# Side-chain swaps in a minibinder against a Tex-like protein N-terminal domain

The target was a Tex-like protein N-terminal domain-containing protein from the Terrabacteria group, possibly a single domain of it. The binder was an 84-residue minibinder.

Target sequence: MEDKIAQAIAAETGINLKQIINTISLLDADNTIPFIARYRKEVTGGLDEVQIRQIQELLTTYRNLEKRKEDVIRIIEEQGKLTPELKEQILSAATITKVEDLYLPYRPKRKTRASVAREKGLEPLAEFIHQGVGDLESELEKYLNEHVPSAKEALQGALDILA

Starting binder sequence: ESLLEKLKKAKNEEEFREVLELLKNIEPDEFPSFPELLEFYQESPQFKELKKENPELSEEFKKVFKKLQKKFVEYEEEKERRNQ

The predicted pose of the binder on its target:
């Protein structure tokens, strides 16, 4: 993985692969860019601050991309939905945006207020309100329980379904 | 006893915090040895272990050593201007 990142940086910058690998090691050892440029020249093969900063920026970008790929693959695999084709599409993605687009169908659905209200059994109340016939106060009392403790909450839930 | 020797000897939290304060207040006569201080910090097993056991203190050392690298570069550049 880190070898692929170093190769991608080399391809994008034209800097020698060995110089990039050595520079990454120095950055990971908490050396600052000005210090590397002046006091680690023999290790980098003479890279200047601009080249070292370019390496650092690309390193961060590629590491974040690969981390997200790993996370997305793990999540989809845990759902039992990871195919070899989808895995290859994710691994070959060049941008975080592409990874997120591939992941979109597999994101956990957010619970909406309407879906929560339906789980509480408030759909028939929402239909009652939509019809607009009958005594609302009496109807609201039918839906009270430990999960819907007041008429106010029953009404709000039914309204969430109708929205 | 040199700052480098104190750094090499540090093994418990109290000793690490003592060295950290000395690094924060590094004296000018210690600057010629700063590259050796940095190299020891970067390679030493006790600082790798500190990162695991006390991440907060390890982060303080990282911040101090990064600041000292900047000061050392400025010090060496000024010294070179005076010699030219």
């Amino acid at each position: 993985m880190e070898d692929k990142i170093a190769q991608a940086i080399a391809a994008e910058t034209g800097i020698n692969l060995k110089q990039i690998i050595n520079t990454i090691s120095l950055l990971d050892a908490d050396n600052t860019i000005p210090f590397i440029a002046r006091y680690r020249k023999e290790v980098t093969g003479g890279l200047d601050e601009v080249q070292i900063r370019q390496i650092q920026e690309l390193l961060t970008t590629y590491r974040n991309l690969e981390k997200r790929k790993e996370d997305v693959i793990r999540i989809i695999e845990e759902q039992g939905k990871l195919t070899p084709e989808l895995k290859e599409q994710i691994l070959s993605a060049a941008t975080i945006t592409k990874v997120e687009d591939l992941y979109l169908p597999y994101r956990p659905k957010r619970k909406t207020r309407a879906s929560v209200a339906r789980e509480k059994g408030l759909e028939p109340l929402a239909e009652f309100i939509h019809q607009g016939v009958g005594d609302l106060e009496s109807e609201l009392e039918k839906y009270l329980n430990e999960h819907v403790p007041s008429a106010k909450e029953a009404l709000q839930g039914a309204l969430d379904i109708l929205a | 006893e040199s700052l480098l020797e104190k750094l090499k000897k540090a093994k418990n939290e109290e000793e690490f915090r003592e060295v950290l304060e000395l690094l924060k207040n590094i004296e000018p006569d210690e600057f010629p040895s700063f590259p050796e201080l940095l190299e020891f910090y970067q390679e030493s097993p006790q600082f790798k272990e500190l990162k695991k056991e006390n991440p907060e203190l390890s982060e303080e050392f990282k911040k101090v050593f990064k600041k000292l690298q900047k000061k050392f570069v400025e010090y060496e550049e000024e010294k070179e201007r005076r010699n030219q």

The target site comprised helical Ala29, the loop residues Asp30, Asn31 and Thr32, and helical Pro34, Phe35, Arg38 and Tyr39. The binder faced it with helices 3 and 5. Each trial was compared with the baseline, the best design up to that point. All structures and outcomes were model predictions, and experiments might show something different.

## Trial 1: F72Y

Phe72, on binder helix 5, packed against target Phe35 and Tyr39. Its swap to tyrosine was favored by the calculation, and the variant became the baseline.

Tyr72 touched the same target rings, while binder Lys62 lost its salt bridge to target Asp30. Tyrosine preserves aromatic packing and adds a hydroxyl, which might suit a partly exposed position, but the contacts did not explain the gain.

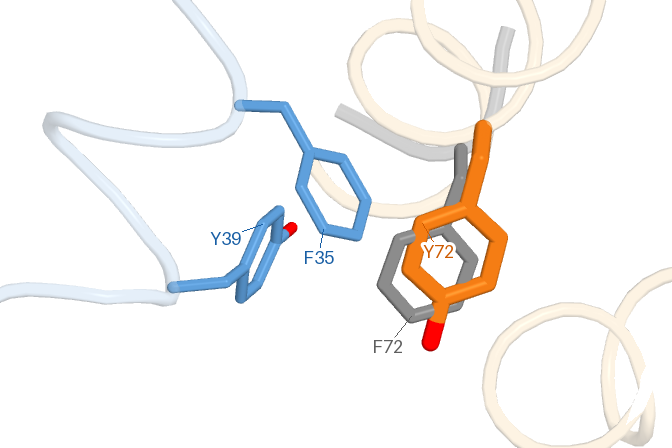
The F72Y swap beside target Phe35 and Tyr39, with the old side chain in gray, the new one in orange and target residues in blue. Here and below, any dashes link polar atoms that lie close in one sampled model; a bond that most other predictions lack is treated as absent in the text.

## Trial 2: Q69N

Binder Gln69, on helix 5, hydrogen-bonded to the backbone of target Asp30 and Thr32 and to the Thr32 side chain. It also packed against Asn31, Thr32 and Phe35. With asparagine in its place, the design was predicted to bind far worse, and Gln69 was kept.

The model could not place the variant reliably on the target. Asparagine has the same amide on a side chain shorter by one carbon, so it probably could not reach the loop with the same geometry.

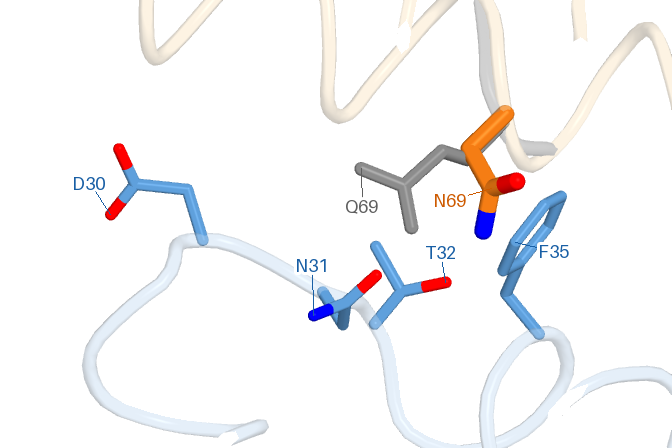
Q69N laid onto the earlier design's pose, with target Asp30, Asn31, Thr32 and Phe35.

## Trial 3: E76K

Glu76, on binder helix 5, only grazed target Tyr39 in the baseline. Reversing its charge with lysine was predicted to be harmful, so the swap was dropped.

Lys76 packed against Tyr39, binder Phe34 gained contact with target Phe35, and the salt bridge from binder Lys62 to target Asp30 returned. These additions did not account for the decline. One possibility was that an acidic residue better suited the neighborhood of the positively charged target Arg38.

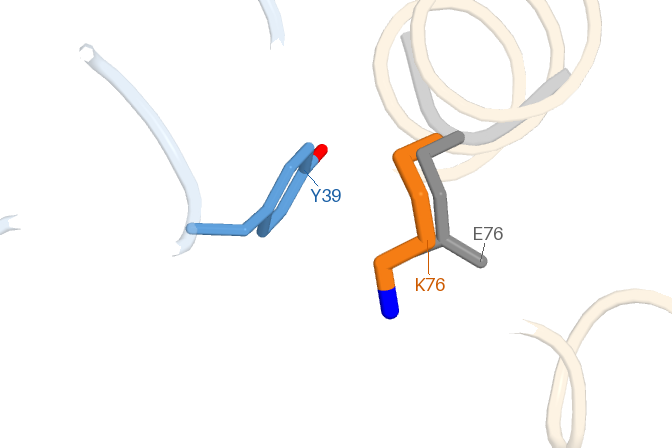
The E76K swap beside target Tyr39.

## Trial 4: L38M

Binder Leu38, on helix 3, rested against target Phe35. A swap to methionine left the design less likely to bind, by the model, and leucine stayed.

Met38 still touched Phe35. Binder Phe34 and Pro35 gained packing on target Phe35 and Tyr39, respectively, and binder Lys62 paired with target Asp30. However, binder Tyr41 lost its hydrogen bond to Asp30, and binder Glu77 lost a salt bridge to target Arg38. The longer, more flexible side chain may have shifted how the binder sat on the site.

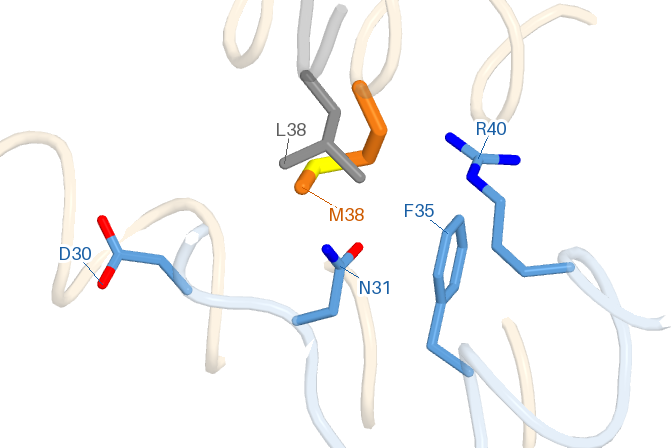
The L38M swap with target Asp30, Asn31, Phe35 and Arg40.

## Trial 5: Q69M

Binder Gln69, which both packed against the target loop and hydrogen-bonded to it, was swapped for methionine. The calculation strongly disfavored the change, and the baseline stood.

Met69 retained the packing on target Asn31, Thr32 and Phe35 but made none of the hydrogen bonds. A salt bridge from binder Lys62 to target Asp30 and packing of binder Glu76 on target Tyr39 did not compensate. Because methionine is close to glutamine in size, the result suggested that the position needed the amide as well as the reach.

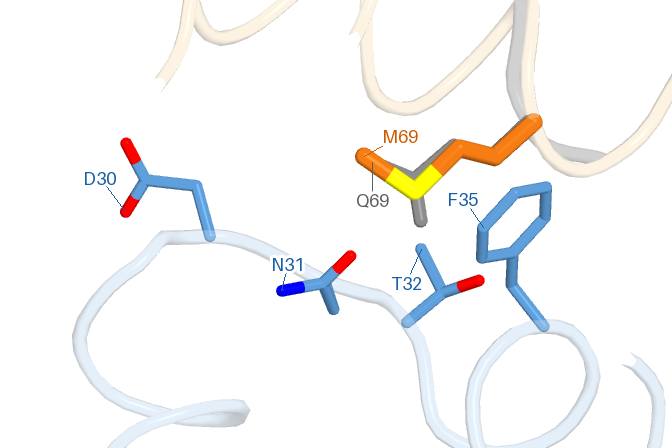
The Q69M swap with target Asp30, Asn31, Thr32 and Phe35.

## Trial 6: Q42Y

From helix 3, binder Gln42 hydrogen-bonded to the backbone of target Ala29 and to Asn31. Tyrosine at this position was predicted to be highly deleterious and was not adopted.

No dependable binding pose emerged. A bulky, rigid ring would probably struggle to reproduce the bonds that a slender amide made at the start of the target loop.

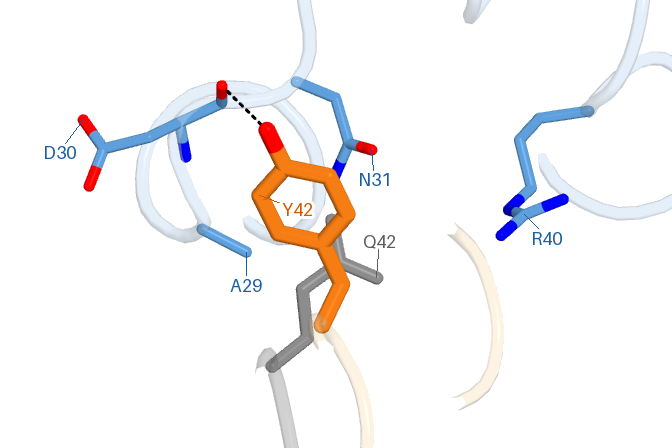
The Q42Y swap with target Ala29, Asp30, Asn31 and Arg40.

## Trial 7: E76V

Binder Glu76, with its marginal contact to target Tyr39, was swapped for valine. The variant was predicted to bind much worse than the baseline and was set aside.

Like lysine, valine packed against Tyr39, so closer contact with that ring was evidently not enough. Both swaps removed a negative charge near target Arg38. Valine also branches close to the backbone and is poorly suited to helices, which may have added to the cost.

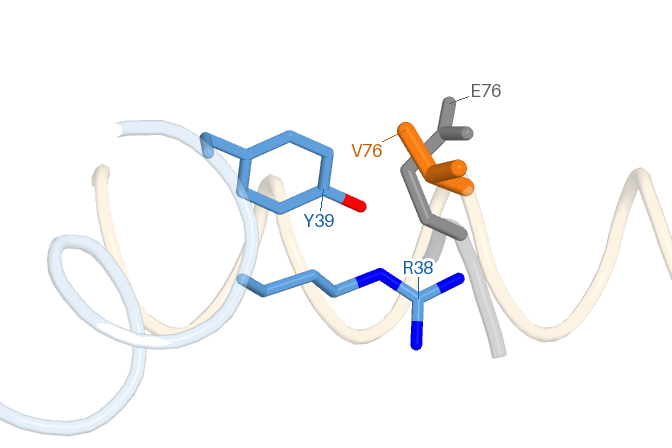
The E76V swap beside target Arg38 and Tyr39.

## Trial 8: Q42A

Swapping binder Gln42 for alanine removed the amide that bonded to target Ala29 and Asn31. By the model, this design was far less likely to bind, and glutamine was retained.

Its position on the target was uncertain. Alanine is small and fits helices well, so crowding was an unlikely cause. Taken with the tyrosine result, this pointed to a need for the hydrogen bonds of Gln42.

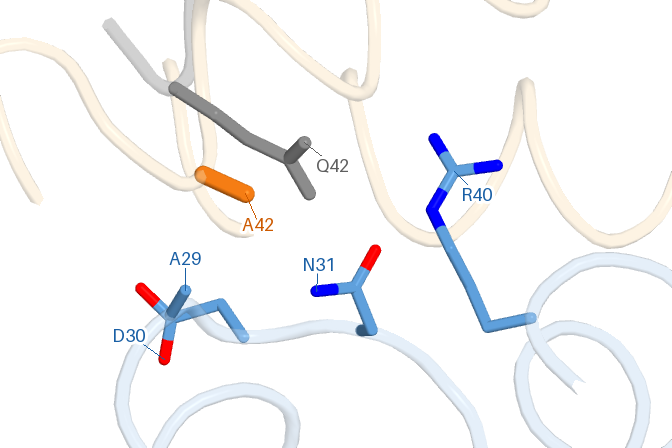
The Q42A swap with target Ala29, Asp30, Asn31 and Arg40.

## Trial 9: F65I

Phe65, on binder helix 5, had no consistent contact with the target. Isoleucine there was predicted to be beneficial, and the swap joined F72Y in the baseline.

Ile65 only brushed target Asp30, too little to explain the gain. The smaller hydrophobic side chain may have changed packing within the binder or let the helix settle more comfortably beside the loop.

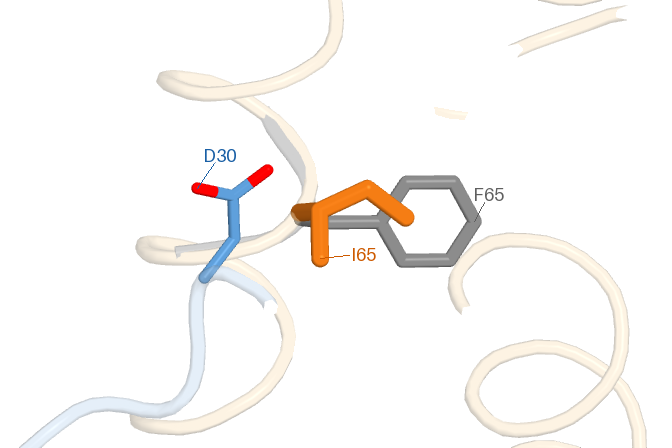
The F65I swap beside target Asp30.

## Trial 10: V73M

In the current baseline, Val73 on binder helix 5 packed against target Arg38. The design was predicted to bind better with methionine, and V73M was carried forward.

Met73 reached target Pro34, Phe35 and Tyr39 as well as Arg38, and binder Glu80 gained a salt bridge to Arg38. The long, flexible side chain probably filled a largely nonpolar surface, formed by the rings and the arginine stem, that valine was too short to cover.

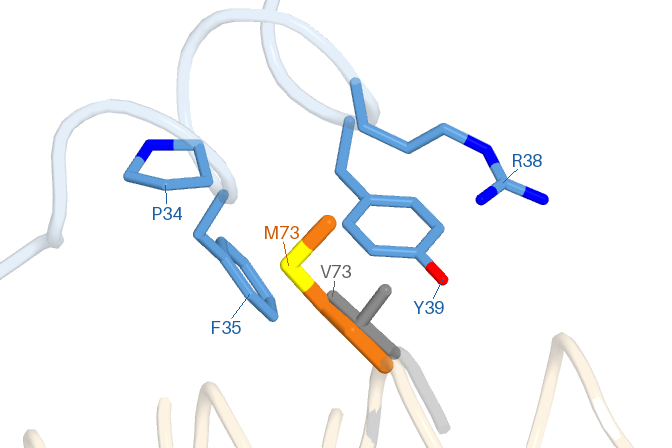
The V73M swap with target Pro34, Phe35, Arg38 and Tyr39.

## Trial 11: Q69E

Binder Gln69, still bonded to target Asp30 and Thr32, was swapped for the nearly identically shaped glutamate. This was predicted to be very harmful, and the baseline was unchanged.

The model found no convincing arrangement of the complex. Charged glutamate cannot donate a hydrogen bond to a backbone carbonyl, and it would sit near the acidic Asp30. Together, the asparagine, methionine and glutamate results implied a need for a neutral amide at glutamine's length.

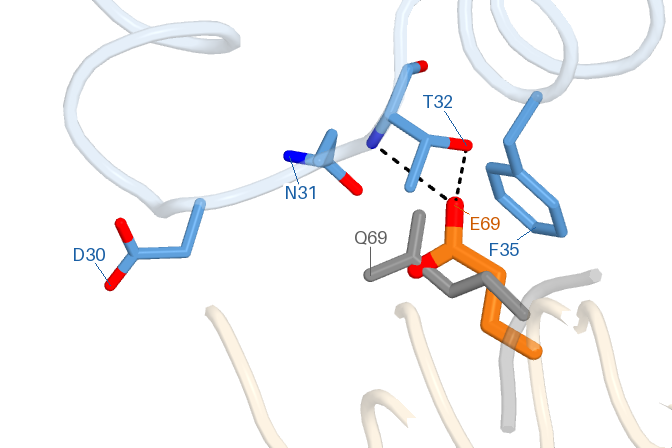
The Q69E swap with target Asp30, Asn31, Thr32 and Phe35.

## Trial 12: E76F

Phenylalanine replaced binder Glu76, which lay at the fringe of target Tyr39. The calculation disfavored this swap, so glutamate remained.

Phe76 made no lasting contact with the target, although binder Tyr72 gained packing on target Phe35. The new ring may simply have been left exposed. Loss of the negative charge was common to the lysine, valine and phenylalanine variants and was a plausible shared cause, though no salt bridge from Glu76 was seen.

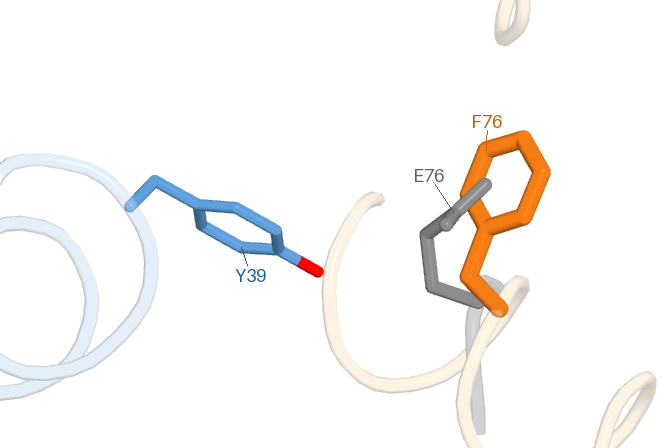
The E76F swap beside target Tyr39.

## Trial 13: F34M

Binder Phe34, on helix 3, touched target Phe35 only lightly in the baseline. Predicted binding was nevertheless much worse with methionine, and the swap was discarded.

Met34 had no stable contact with the target. Binder Gln42 also lost its hydrogen bond to the target Ala29 backbone, and binder Gln69 no longer packed on target Thr32. These indirect losses suggested that the phenylalanine ring helped hold the binder's helices in position.

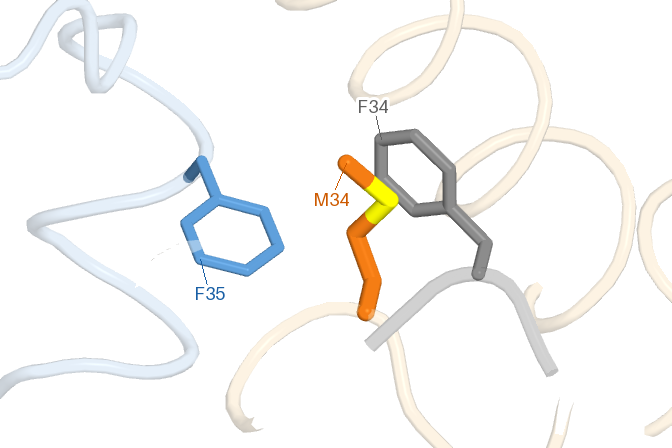
The F34M swap beside target Phe35.

## Trial 14: Q42N

Binder Gln42, which packed on target Ala29 and hydrogen-bonded to its backbone and to Asn31, was shortened to asparagine. The swap was strongly disfavored by the calculation and was not kept.

Asn42 preserved all of these interactions, and binder Phe34 and Tyr72 gained packing on target Phe35, so the contacts did not explain the outcome. The shorter side chain may have made its bonds with strained geometry, and asparagine is less suited to a helix. An amide alone therefore seemed insufficient here.

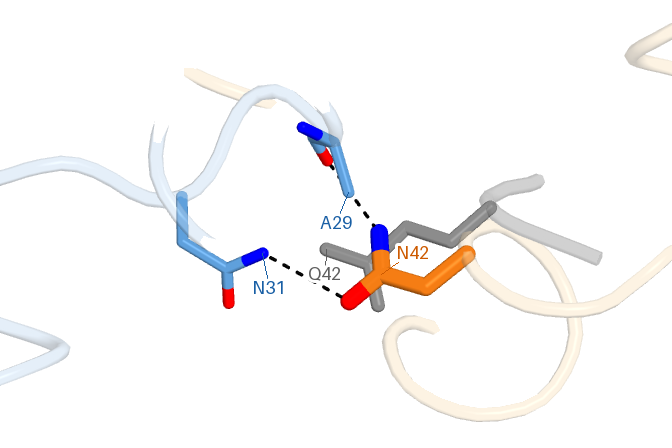
The Q42N swap with target Ala29 and Asn31.

## Trial 15: L38Y

Binder Leu38, packed against target Phe35, was swapped for tyrosine. The model rated the variant much less likely to bind, and Leu38 stayed in the baseline.

The complex had no well-defined pose. Since methionine had also fared worse, the space beside Phe35 appeared to fit leucine's compact, branched shape, with a large polar ring tolerated even less than a flexible chain.

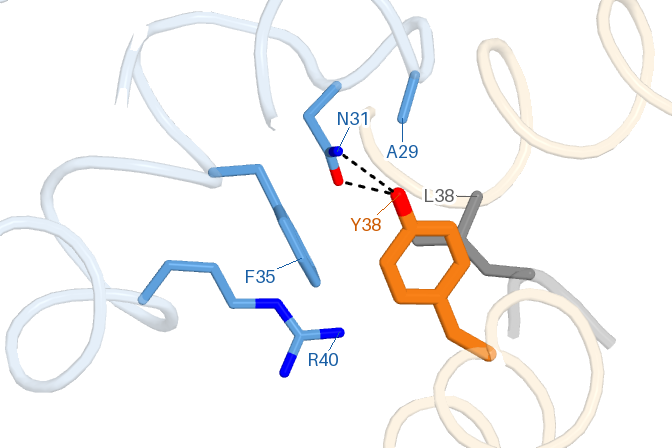
The L38Y swap with target Ala29, Asn31, Phe35 and Arg40.

## Trial 16: Y41R

Tyr41, on binder helix 3, packed against target Asp30 and hydrogen-bonded to it. Arginine in its place was predicted to be severely deleterious, so tyrosine was retained.

Arg41 formed a salt bridge with Asp30 and a hydrogen bond to the target Ala29 backbone, and binder Tyr72 gained contact with target Phe35. However, binder Gln42 lost its bonds to Ala29 and Asn31, and binder Gln69 lost its packing on target Thr32. Arginine appeared to displace Gln42 from the loop, at a cost the new charge pair did not repay.

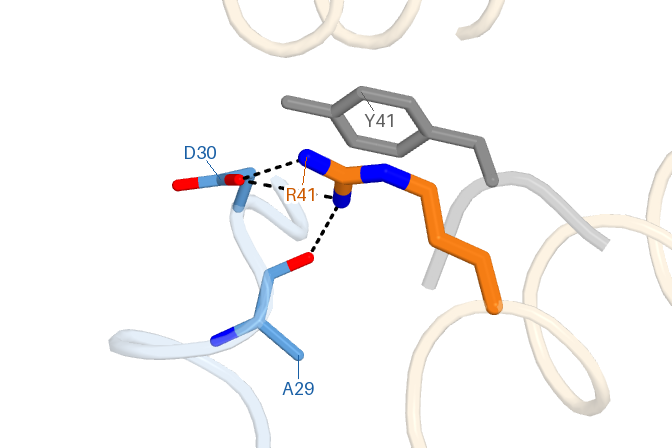
The Y41R swap with target Ala29 and Asp30.

## The final design and what the target favored

The best design was F65I+F72Y+V73M, reached in trial 10. It was predicted to bind far better than the starting design, and its interface was modelled with confidence.

Final binder sequence: ESLLEKLKKAKNEEEFREVLELLKNIEPDEFPSFPELLEFYQESPQFKELKKENPELSEEFKKVIKKLQKKYMEYEEEKERRNQ

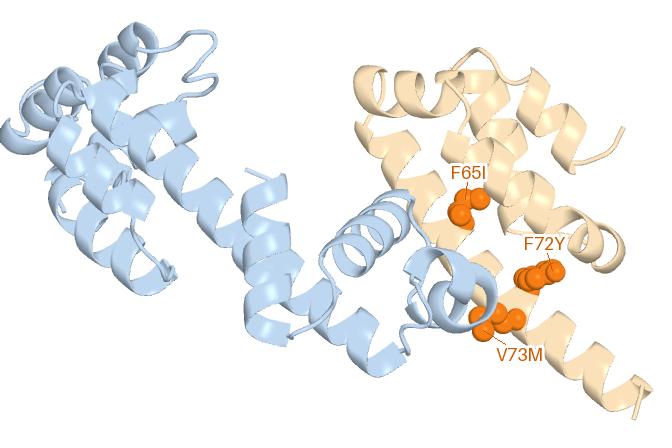
The final complex, with the target in pale blue, the binder in pale orange and the side chains that differ from the start as orange spheres.

At the target's Ala29 to Thr32 stretch, the predictions favored precisely placed, neutral hydrogen-bonding groups. Binder positions 42 and 69 each called for glutamine, and every alternative tried was far worse. Binder Tyr41 bonded to target Asp30, while binder Lys62 and Lys66, which were not varied, packed along the loop.

On the target helix bearing Pro34, Phe35, Arg38 and Tyr39, the predictions favored well-fitted hydrophobic packing: compact leucine at binder position 38, tyrosine at 72 and long, flexible methionine at 73. Binder Glu80 added a salt bridge to target Arg38. Positions with little direct contact also mattered, with phenylalanine preferred at binder position 34, isoleucine at 65 and glutamate at 76.

The predictions argued against shortening or otherwise replacing either glutamine, enlarging binder Leu38, or removing the acid at position 76. They also disfavored gaining a salt bridge or extra packing at the expense of the hydrogen bonds to the target loop.